Side-chain changes in a minibinder against a Ferrimonas balearica phosphodiesterase

The target was the response regulator receiver modulated diguanylate phosphodiesterase of Ferrimonas balearica.

Target sequence: MSDAASHHIVIVNDDPFQQSVLVNRLQRLGQFHCSAVSGIQSLFSTRYSLPLVVIIDVELGHFGNGYEHCQQLAELPGLCGVVIYSACSDDIAHSVHNLFQSSGIRNVCNLSKSLPLHHLLERINAFTTRQQGPKKVDASVPYPDFHQHITLAFYQPQYSTDDRVTSFEVLARFKGPHGQILMPNQVIPQLIANGEITAFTYRFIGQTLEEVNRHTRSQPRLSFNIDYRSLEDAHFASRVIQIIKQQGYPCGRITLEVTETGFSRDNITYQNLIGFRLAGISISIDDFDLSQATVDEFLEFPFNEVKFDKSMLKRANEENKVRQLILRFCQTCQSLGTRVVFEGIEQEQDKLTAISLGANRLQGYWYQPPIPVNQAIKFFNVE

Starting binder sequence: MAEKVKQVKARLVELRRMYEENLDDEALAKYLALQIIIAETQKEFFEIELAKEIRRANGLPPN

The two are predicted to dock like this:
Amino acid sequence: MSDAASHHIVIVNDDPFQQSVLVNRLQRLGQFHCSAVSGIQSLFSTRYSLPLVVIIDVELGHFGNGYEHCQQLAELPGLCGVVIYSACSDDIAHSVHNLFQSSGIRNVCNLSKSLPLHHLLERINAFTTRQQGPKKVDASVPYPDFHQHITLAFYQPQYSTDDRVTSFEVLARFKGPHGQILMPNQVIPQLIANGEITAFTYRFIGQTLEEVNRHTRSQPRLSFNIDYRSLEDAHFASRVIQIIKQQGYPCGRITLEVTETGFSRDNITYQNLIGFRLAGISISIDDFDLSQATVDEFLEFPFNEVKFDKSMLKRANEENKVRQLILRFCQTCQSLGTRVVFEGIEQEQDKLTAISLGANRLQGYWYQPPIPVNQAIKFFNVE
Amino acid sequence: MAEKVKQVKARLVELRRMYEENLDDEALAKYLALQIIIAETQKEFFEIELAKEIRRANGLPPN
């Protein structure tokens, strides 16, 4: 399912008037992230958050020393392909094409300016179908085929500062018919790309709660990861709440973890989060880092929990000013009733640092890696 | 980072105004005071990161 609106199209042309003409024409054909630069060298000063298509729209004899940057262009993060958009010639266009390919750019095509402009869009869409270029993409091939894999819930215990199990993070695993295990980073990007992540989340929560109910009556506290794209569906909160209640599980025992990356400020997202809170479900912000843009969302929405990753522990050990800021933040969370979790505890010193910073819960391989239900039972029945 | 510092400073002006307007509501005033501390903490963190960005742009060590 190719969609050129998901790309950043950058036009390389040294004439500002020609730049604006092509940008305007492309924007009338669809909703694109479209911009222009005067030369290839200007591409390297920007980081692109969408797949990048570069259109070389210059007289090819005037391309000059731009060729010296071809290998750098091949390594540009997010580069999806290059279009050589030229007047109807000829030997120079082929030479430029070959130079780009020999520099490591796999998706290169030539397009004559004599053709209708929608042919350009066809070529751009063909690039995304082929998925060539720099290997920054996690959302496509070569991901293993998983249609014969079954979904398993693994449980990672979370501990109090007194080393008591308080809760579990639920993590997906995908087991093949021959016992091979795929991790979420090998499967979740495909579910997102296929538009299946929300339906998967419904099934995974329901399956997990049914499994836990089969193995214990203790109804342990469980955390599930949700993708921000699911929060953009107006029915998401009501559907998840319905699933939890259908399993007879208390909403007060459920936490939903949202990563701060990609968190949206739109009204549908906030309505879903508020709906969860009104049902008694806790909301956690995962992978929290004080340097990231999403702290404003924290100030505007009263999350029940904040999870710091191991990078913040490392900074606290290395930078006293950062340590004092993390300590102040965590103490303020305590006063607000917001729980602080430090994850990535891999050694005793990590535990001690996290406790000194005011952690309420700790999680990591120092304590226990994620485990399947038959091993997790011994933790479920501890009160 | 410079834009993030500007944004949190604007938020602090708003939070401080709300705090001063609600001093007679003890629970709300306490909540707003804690929110001010969080925003100040974030501002200081952004300022540390901005200083590191400026040093890297000038070829200097991060401190």
């Amino acid at each position: 399912m190719s969609d050129a609106a998901s790309h950043h199209i950058v036009i390389v042309n040294d004439d500002p008037f020609q730049q604006s003409v092509l940008v305007n024409r492309l924007q009338r054909l669809g909703q694109f992230h479209c911009s222009a630069v005067s030369g290839i060298q200007s591409l390297f000063s920007t980081r692109y958050s969408l797949p990048l298509v570069v259109i070389i729209d210059v007289e090819l004899g005037h391309f000059g020393n731009g060729y010296e940057h071809c290998q750098q262009l091949a390594e540009l993060p997010g580069l999806c392909g290059v279009v050589i958009y030229s007047a109807c010639s000829d030997d120079i266009a082929h030479s430029v094409h070959n130079l780009f390919q020999s520099s490591g750019i796999r998706n290169v095509c030539n397009l004559s300016k004599s053709l209708p402009l929608h042919h350009l869009l066809e070529r751009i869409n063909a690039f995304t179908t082929r998925q060539q270029g720099p290997k920054k993409v996690d959302a496509s091939v070569p991901y293993p085929d998983f249609h014969q894999h079954i979904t398993l819930a693994f449980y990672q215990p979370q501990y109090s500062t007194d080393d008591r199990v308080t809760s579990f993070e639920v993590l997906a695993r995908f087991k093949g018919p021959h016992g091979q295990i795929l991790m979420p980073n090998q499967v979740i990007p495909q579910l997102i790309a296929n538009g299946e992540i929300t339906a998967f989340t419904y099934r995974f929560i329901g399956q997990t709660l049914e499994e836990v109910n089969r193995h214990t009556r203790s109804q342990p506290r469980l955390s599930f990861n949700i993708d921000y794209r699911s929060l953009e569906d107006a029915h998401f909160a009501s559907r998840v709440i319905q699933i939890i209640k259908q399993q007879g599980y208390p909403c007060g025992r459920i936490t939903l973890e949202v990563t701060e990356t990609g968190f949206s400020r739109d009204n549908i997202t906030y309505q879903n989060l508020i709906g969860f809170r009104l049902a008694g479900i806790s909301i956690s912000i995962d992978d929290f880092d004080l340097s990231q843009a999403t702290v404003d969302e924290f100030l505007e929405f009263p999350f029940n929990e904040v999870k710091f990753d191991k990078s913040m522990l490392k900074r606290a050990n290395e930078e006293n000013k950062v340590r004092q800021l993390i300590l102040r933040f965590c103490q303020t969370c305590q006063s607000l009733g917001t729980r602080v979790v430090f994850e990535g505890i891999e050694q005793e010193q990590d535990k001690l640092t996290a406790i000194s910073l005011g952690a309420n819960r700790l999680q990591g391989y120092w304590y226990q890696p994620p485990i399947p239900v038959n091993q997790a039972i011994k933790f479920f029945n501890v009160e | 980072m410079a834009e993030k510092v500007k944004q949190v400073k604007a938020r602090l002006v708003e939070l401080r105004r709300m705090y001063e307007e609600n001093l007679d509501d003890e629970a709300l005033a306490k909540y707003l005071a804690l929110q001010i501390i969080i925003a100040e903490t974030q501002k200081e963190f952004f300022e540390i990161e901005l200083a590191k960005e400026i040093r890297r742009a000038n070829g200097l060590p991060p401190n």

All structures and effects on binding were computed rather than measured, and reflect how a structure prediction model judged each interface.

1. The predicted effect of the binder changes Q42W, E44N, E49Y and K52W was much weaker binding than in the starting design, which remained the parent. Binder Q42 had touched target V295, while the other three residues had formed salt bridges with target R328, R315 and E319, respectively. The mutant could not be placed reliably, but losing three charge pairs was a plausible cause.

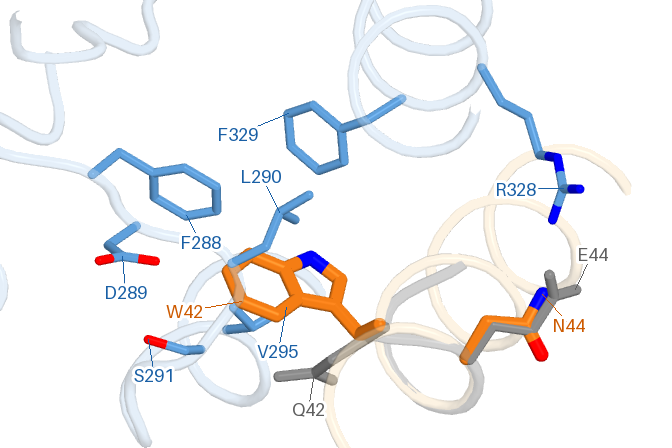
Q42W and E44N on the parent's pose near target V295 and R328, with old side chains gray, new ones orange and target residues blue. Here and below, any dashes link polar atoms that lie close in one sampled model; some don't hold up in repeat predictions, and the text doesn't count them.

2. Engineered into the parent, L34I, E44W, E49D and K52D were predicted to loosen binding greatly. Binder L34 had rested against target T332, S335 and L336. No dependable complex emerged, although tryptophan could not have kept the salt bridge to target R328, and binder D52 may have repelled target E319.

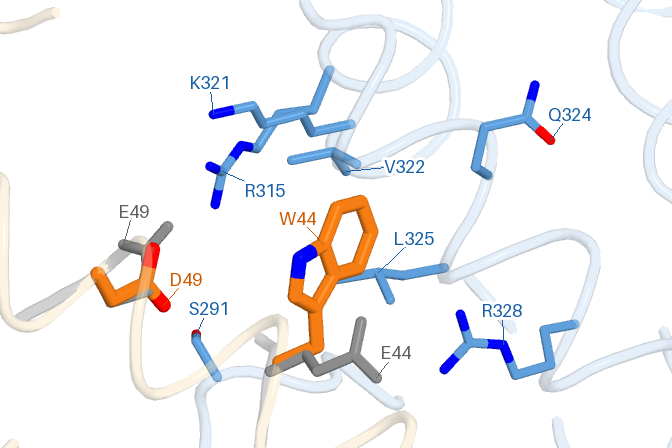
E44W and E49D on the parent's pose, near target R315, L325 and R328.

3. With I38M, T41M, F45Y and F46I, binding was expected to decrease sharply relative to the parent. Binder M41 reached target R328 and F329, while binder Y45 hydrogen-bonded to target R315 but left M312 and V322. The binder shifted, losing contacts with target T332, S335 and L336, and its I46 found no lasting partner. The new interactions apparently did not compensate for the disturbed packing.

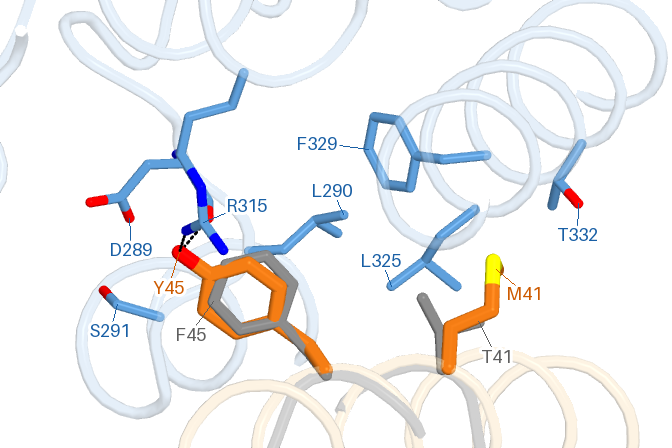
F45Y and T41M near target R315, L325 and F329, with the parent laid onto the new pose.

4. The binder was modified through M18R, I37T, T41V and F45I, and its predicted affinity fell steeply. Binder M18 had made no stable contact, but I37 had met target R328 and T332, and binder T41 and F45 had shared target L325. Shrinking both I37 and F45 may have left too little hydrophobic contact, though the mutant's placement was too uncertain to tell.

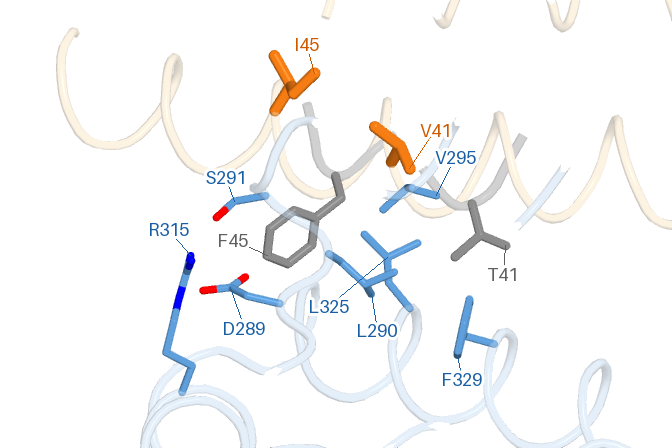
F45I and T41V on the parent's pose, near target L290, L325 and F329.

5. The computed effect of L34D, I37T, T41V and Q42F was stronger binding, and this mutant became the parent. Whereas binder Q42 had touched only target V295, the phenylalanine lay among target F288, L290, A293, V295, F298 and F329. Binder V41 added target R328 and F329, binder D34 hydrogen-bonded to target S335, and binder T37 retained only target T332. Elsewhere, binder R11 gained salt bridges to target D296 and E300. Filling a hydrophobic pocket with an aromatic ring probably helped, although no change was isolated.

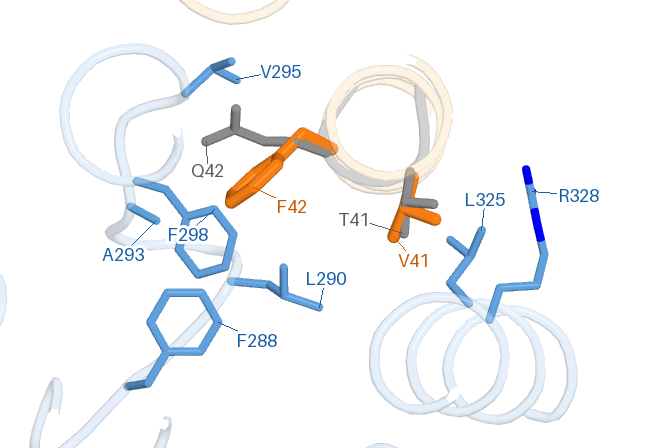
Q42F and T41V with target F288, L290, V295, F298 and L325.

6. Introduced into the new parent, V41I, F42S, E44Y and I48W loosened modelled binding. Binder S42 kept only target V295 from the pocket, and binder Y44 lacked the salt bridge to target R328. In the shifted complex, binder I41 reached target L290 and binder W48 hydrogen-bonded to target E319, gains that seemed insufficient to offset those losses.

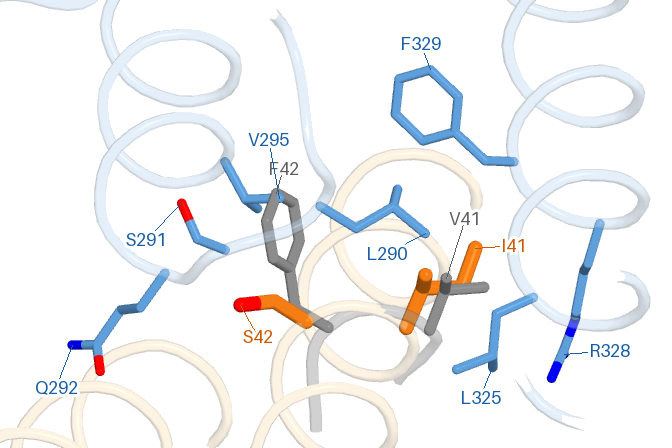
F42S and V41I with target L290, V295, L325 and F329.

7. Once M18R, E26P, K43L and F45I were made, binding was expected to increase, and all four were carried forward. Binder positions 18, 26 and 43 had no persistent target contact before or after. Binder I45 kept target L290, S291, V322 and L325 but lost M312, while binder F46 and E49 regained target S291. These contacts did not clearly explain the gain. Every change from mutant 4 was now present, suggesting that their effect depended on context, perhaps on binder F42.

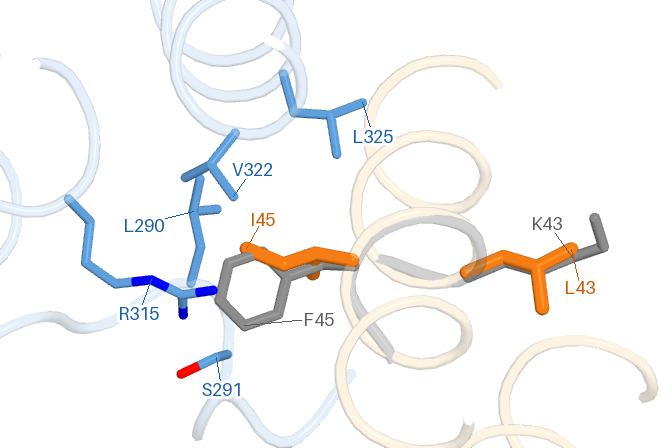
F45I and K43L with target L290, V322 and L325, the parent laid onto the new pose.

8. The changes M1L, R11N, V41M and E44D were applied, and computed affinity fell far below the parent's. Binder M1 had only grazed target S291, but binder R11 had paired with target D296 and E300, which neutral asparagine could not do. The mutant gave no trustworthy arrangement, so crowding by its M41 or insufficient reach of its D44 toward target R328 remained conjecture.

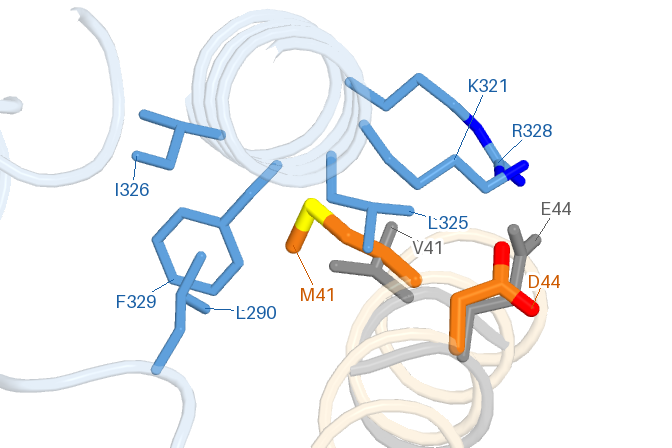
V41M and E44D on the parent's pose, near target L325, R328 and F329.

9. The expected effect of V8F, T37W, I45T and E49D was a large loss of binding. Binder V8 and T37 had sat against target V295 and T332, respectively, where bulky rings may not have fitted. Threonine also made binder position 45 more polar beside target L290, V322 and L325. No reliable structure was available to separate these explanations.

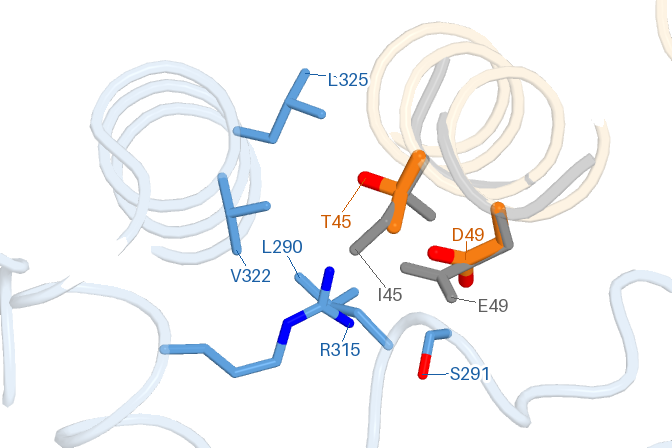
I45T and E49D on the parent's pose, near target L290, R315 and V322.

10. Built into the parent, E44W, I45L, F46M and E49W were predicted to loosen binding severely. Binder I45 and F46 had both contacted target S291, and their replacements stayed hydrophobic. The tryptophans, however, removed the charges that paired with target R328 and R315. This may have contributed, but the mutant's binding mode was unresolved.

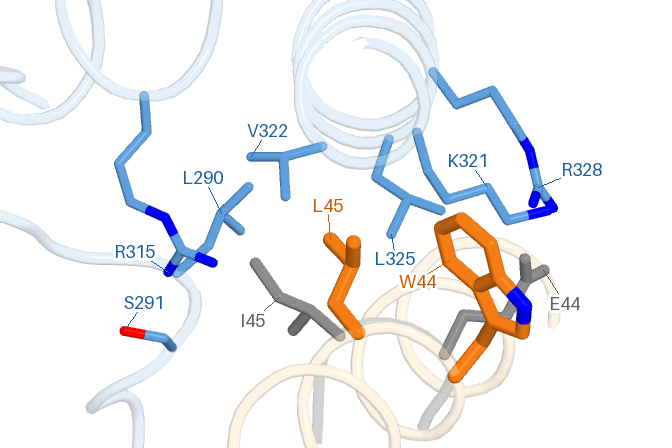
I45L and E44W on the parent's pose, near target V322, L325 and R328.

11. With R11H, T37I, V41Y and F46W, binding was expected to decrease greatly. Histidine, being mostly uncharged, was probably a poor substitute for arginine beside target D296 and E300. Tyrosine may also have overfilled the space that binder V41 occupied among target L290, L325, R328 and F329. The new contacts could not be established.

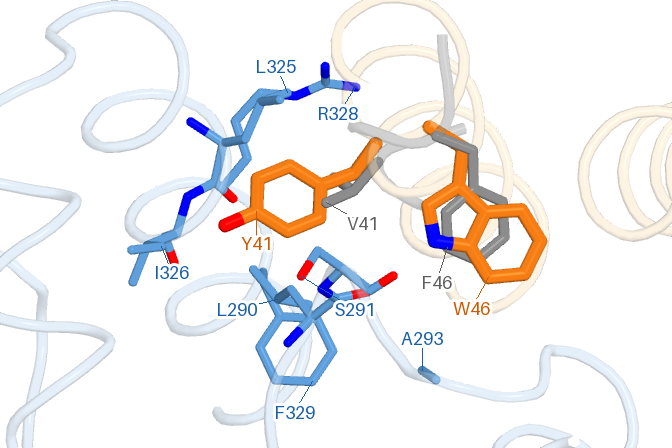
V41Y and F46W on the parent's pose, near target L290, S291 and L325.

12. The binder was altered through K4R, V13A, A57R and L60G, and its predicted affinity held about steady, so the parent was retained. Binder R4 kept the hydrogen bond to the backbone of target A293 and added one to that of Q292, without evident net benefit. The other three positions had no regular target partners, consistent with their tolerance of change.

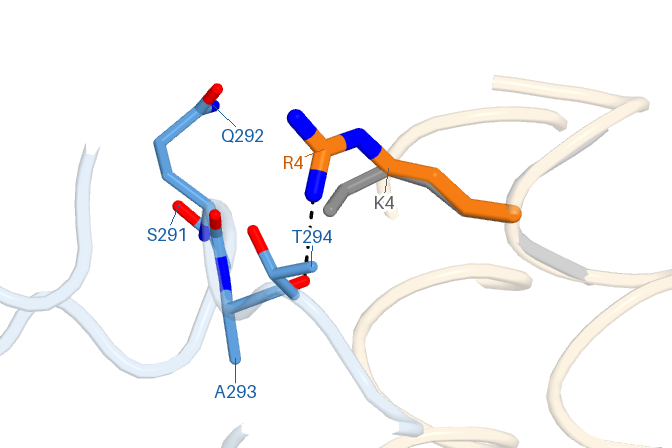
K4R near target Q292 and A293, with the parent laid onto the new pose.

13. The predicted effect of P26E, Y31K, D34L and F42Q was far weaker binding. Binder Q42 touched only target V295, binder K31 lost target L336, and binder L34 lay against target S335 without the hydrogen bond. Binder position 26 still had no partner. Together with mutants 5 and 6, this supported a central role for binder F42 without isolating it.

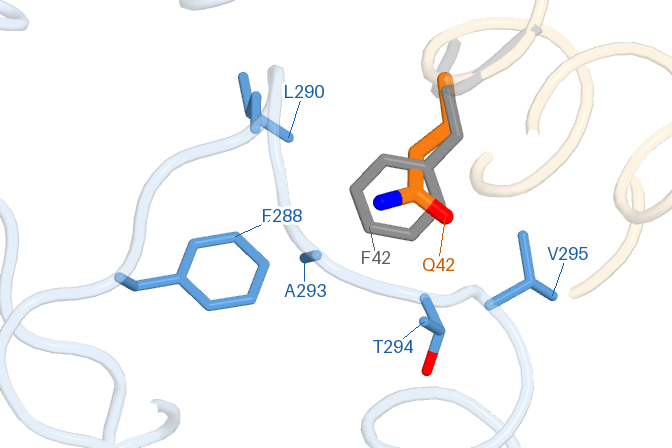
F42Q near target F288, L290 and V295, with the parent laid onto the new pose.

14. Engineered into the parent, K4Y, K30Y, Q35W and E49D greatly loosened modelled binding. The tyrosines lost the lysines' hydrogen bonds to target A293 and S335. Binder W35 made wider hydrophobic contact but gave up a hydrogen bond to the backbone of target L299, and the binder shifted. Because its D49 still paired with target R315, the lost hydrogen bonds and displacement seemed the likelier causes.

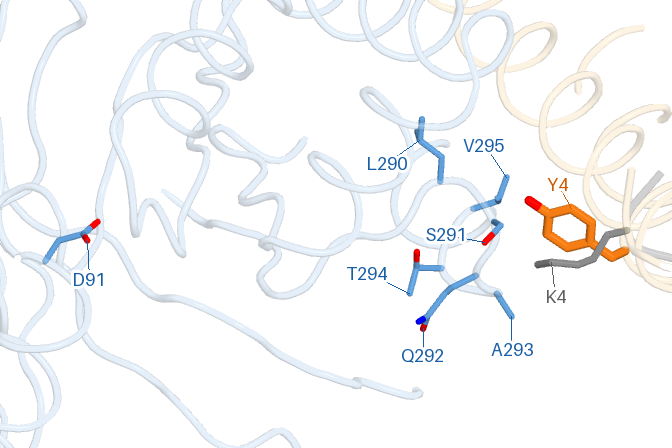
K4Y with target S291, Q292, A293 and V295.

The best design overall was mutant 7, which carried M18R, E26P, L34D, I37T, T41V, Q42F, K43L and F45I. It had a confidently modelled interface and was predicted to bind far better than the starting design.

Final binder sequence: MAEKVKQVKARLVELRRRYEENLDDPALAKYLADQITIAEVFLEIFEIELAKEIRRANGLPPN

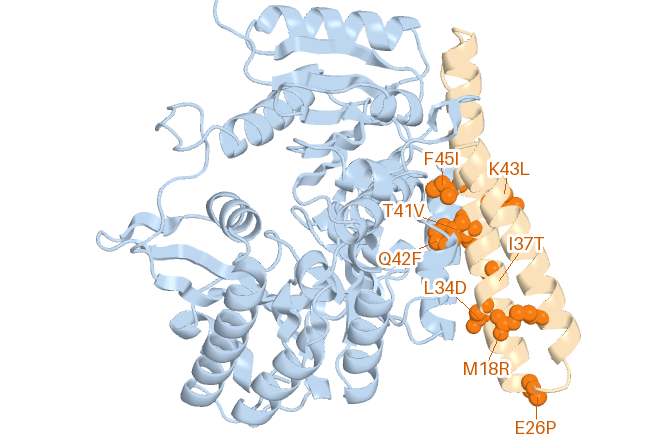
The final complex, with the target pale blue, the binder pale orange and side chains that differ from the start as orange spheres.

The predictions favored a hydrophobic face on the binder's second helix, with phenylalanine at position 42 in the pocket lined by target F288, L290, V295, F298 and F329. Around it lay the binder's branched aliphatic I38, V41 and I45, with aromatic Y31 and F46 farther out. They also favored complementary charges around this core: binder R11 against target D296 and E300, binder E40 and E44 against target R328, binder E49 against target R315, and binder K52 against target E319. Polar side chains at binder positions 4, 30, 34 and 35 supplied hydrogen bonds. Although changes were only assessed in groups, the predictions argued against a polar residue at binder position 42, large side chains at 41, replacing R11, E44 or E49, and exchanging those hydrogen-bonding residues for aromatic bulk.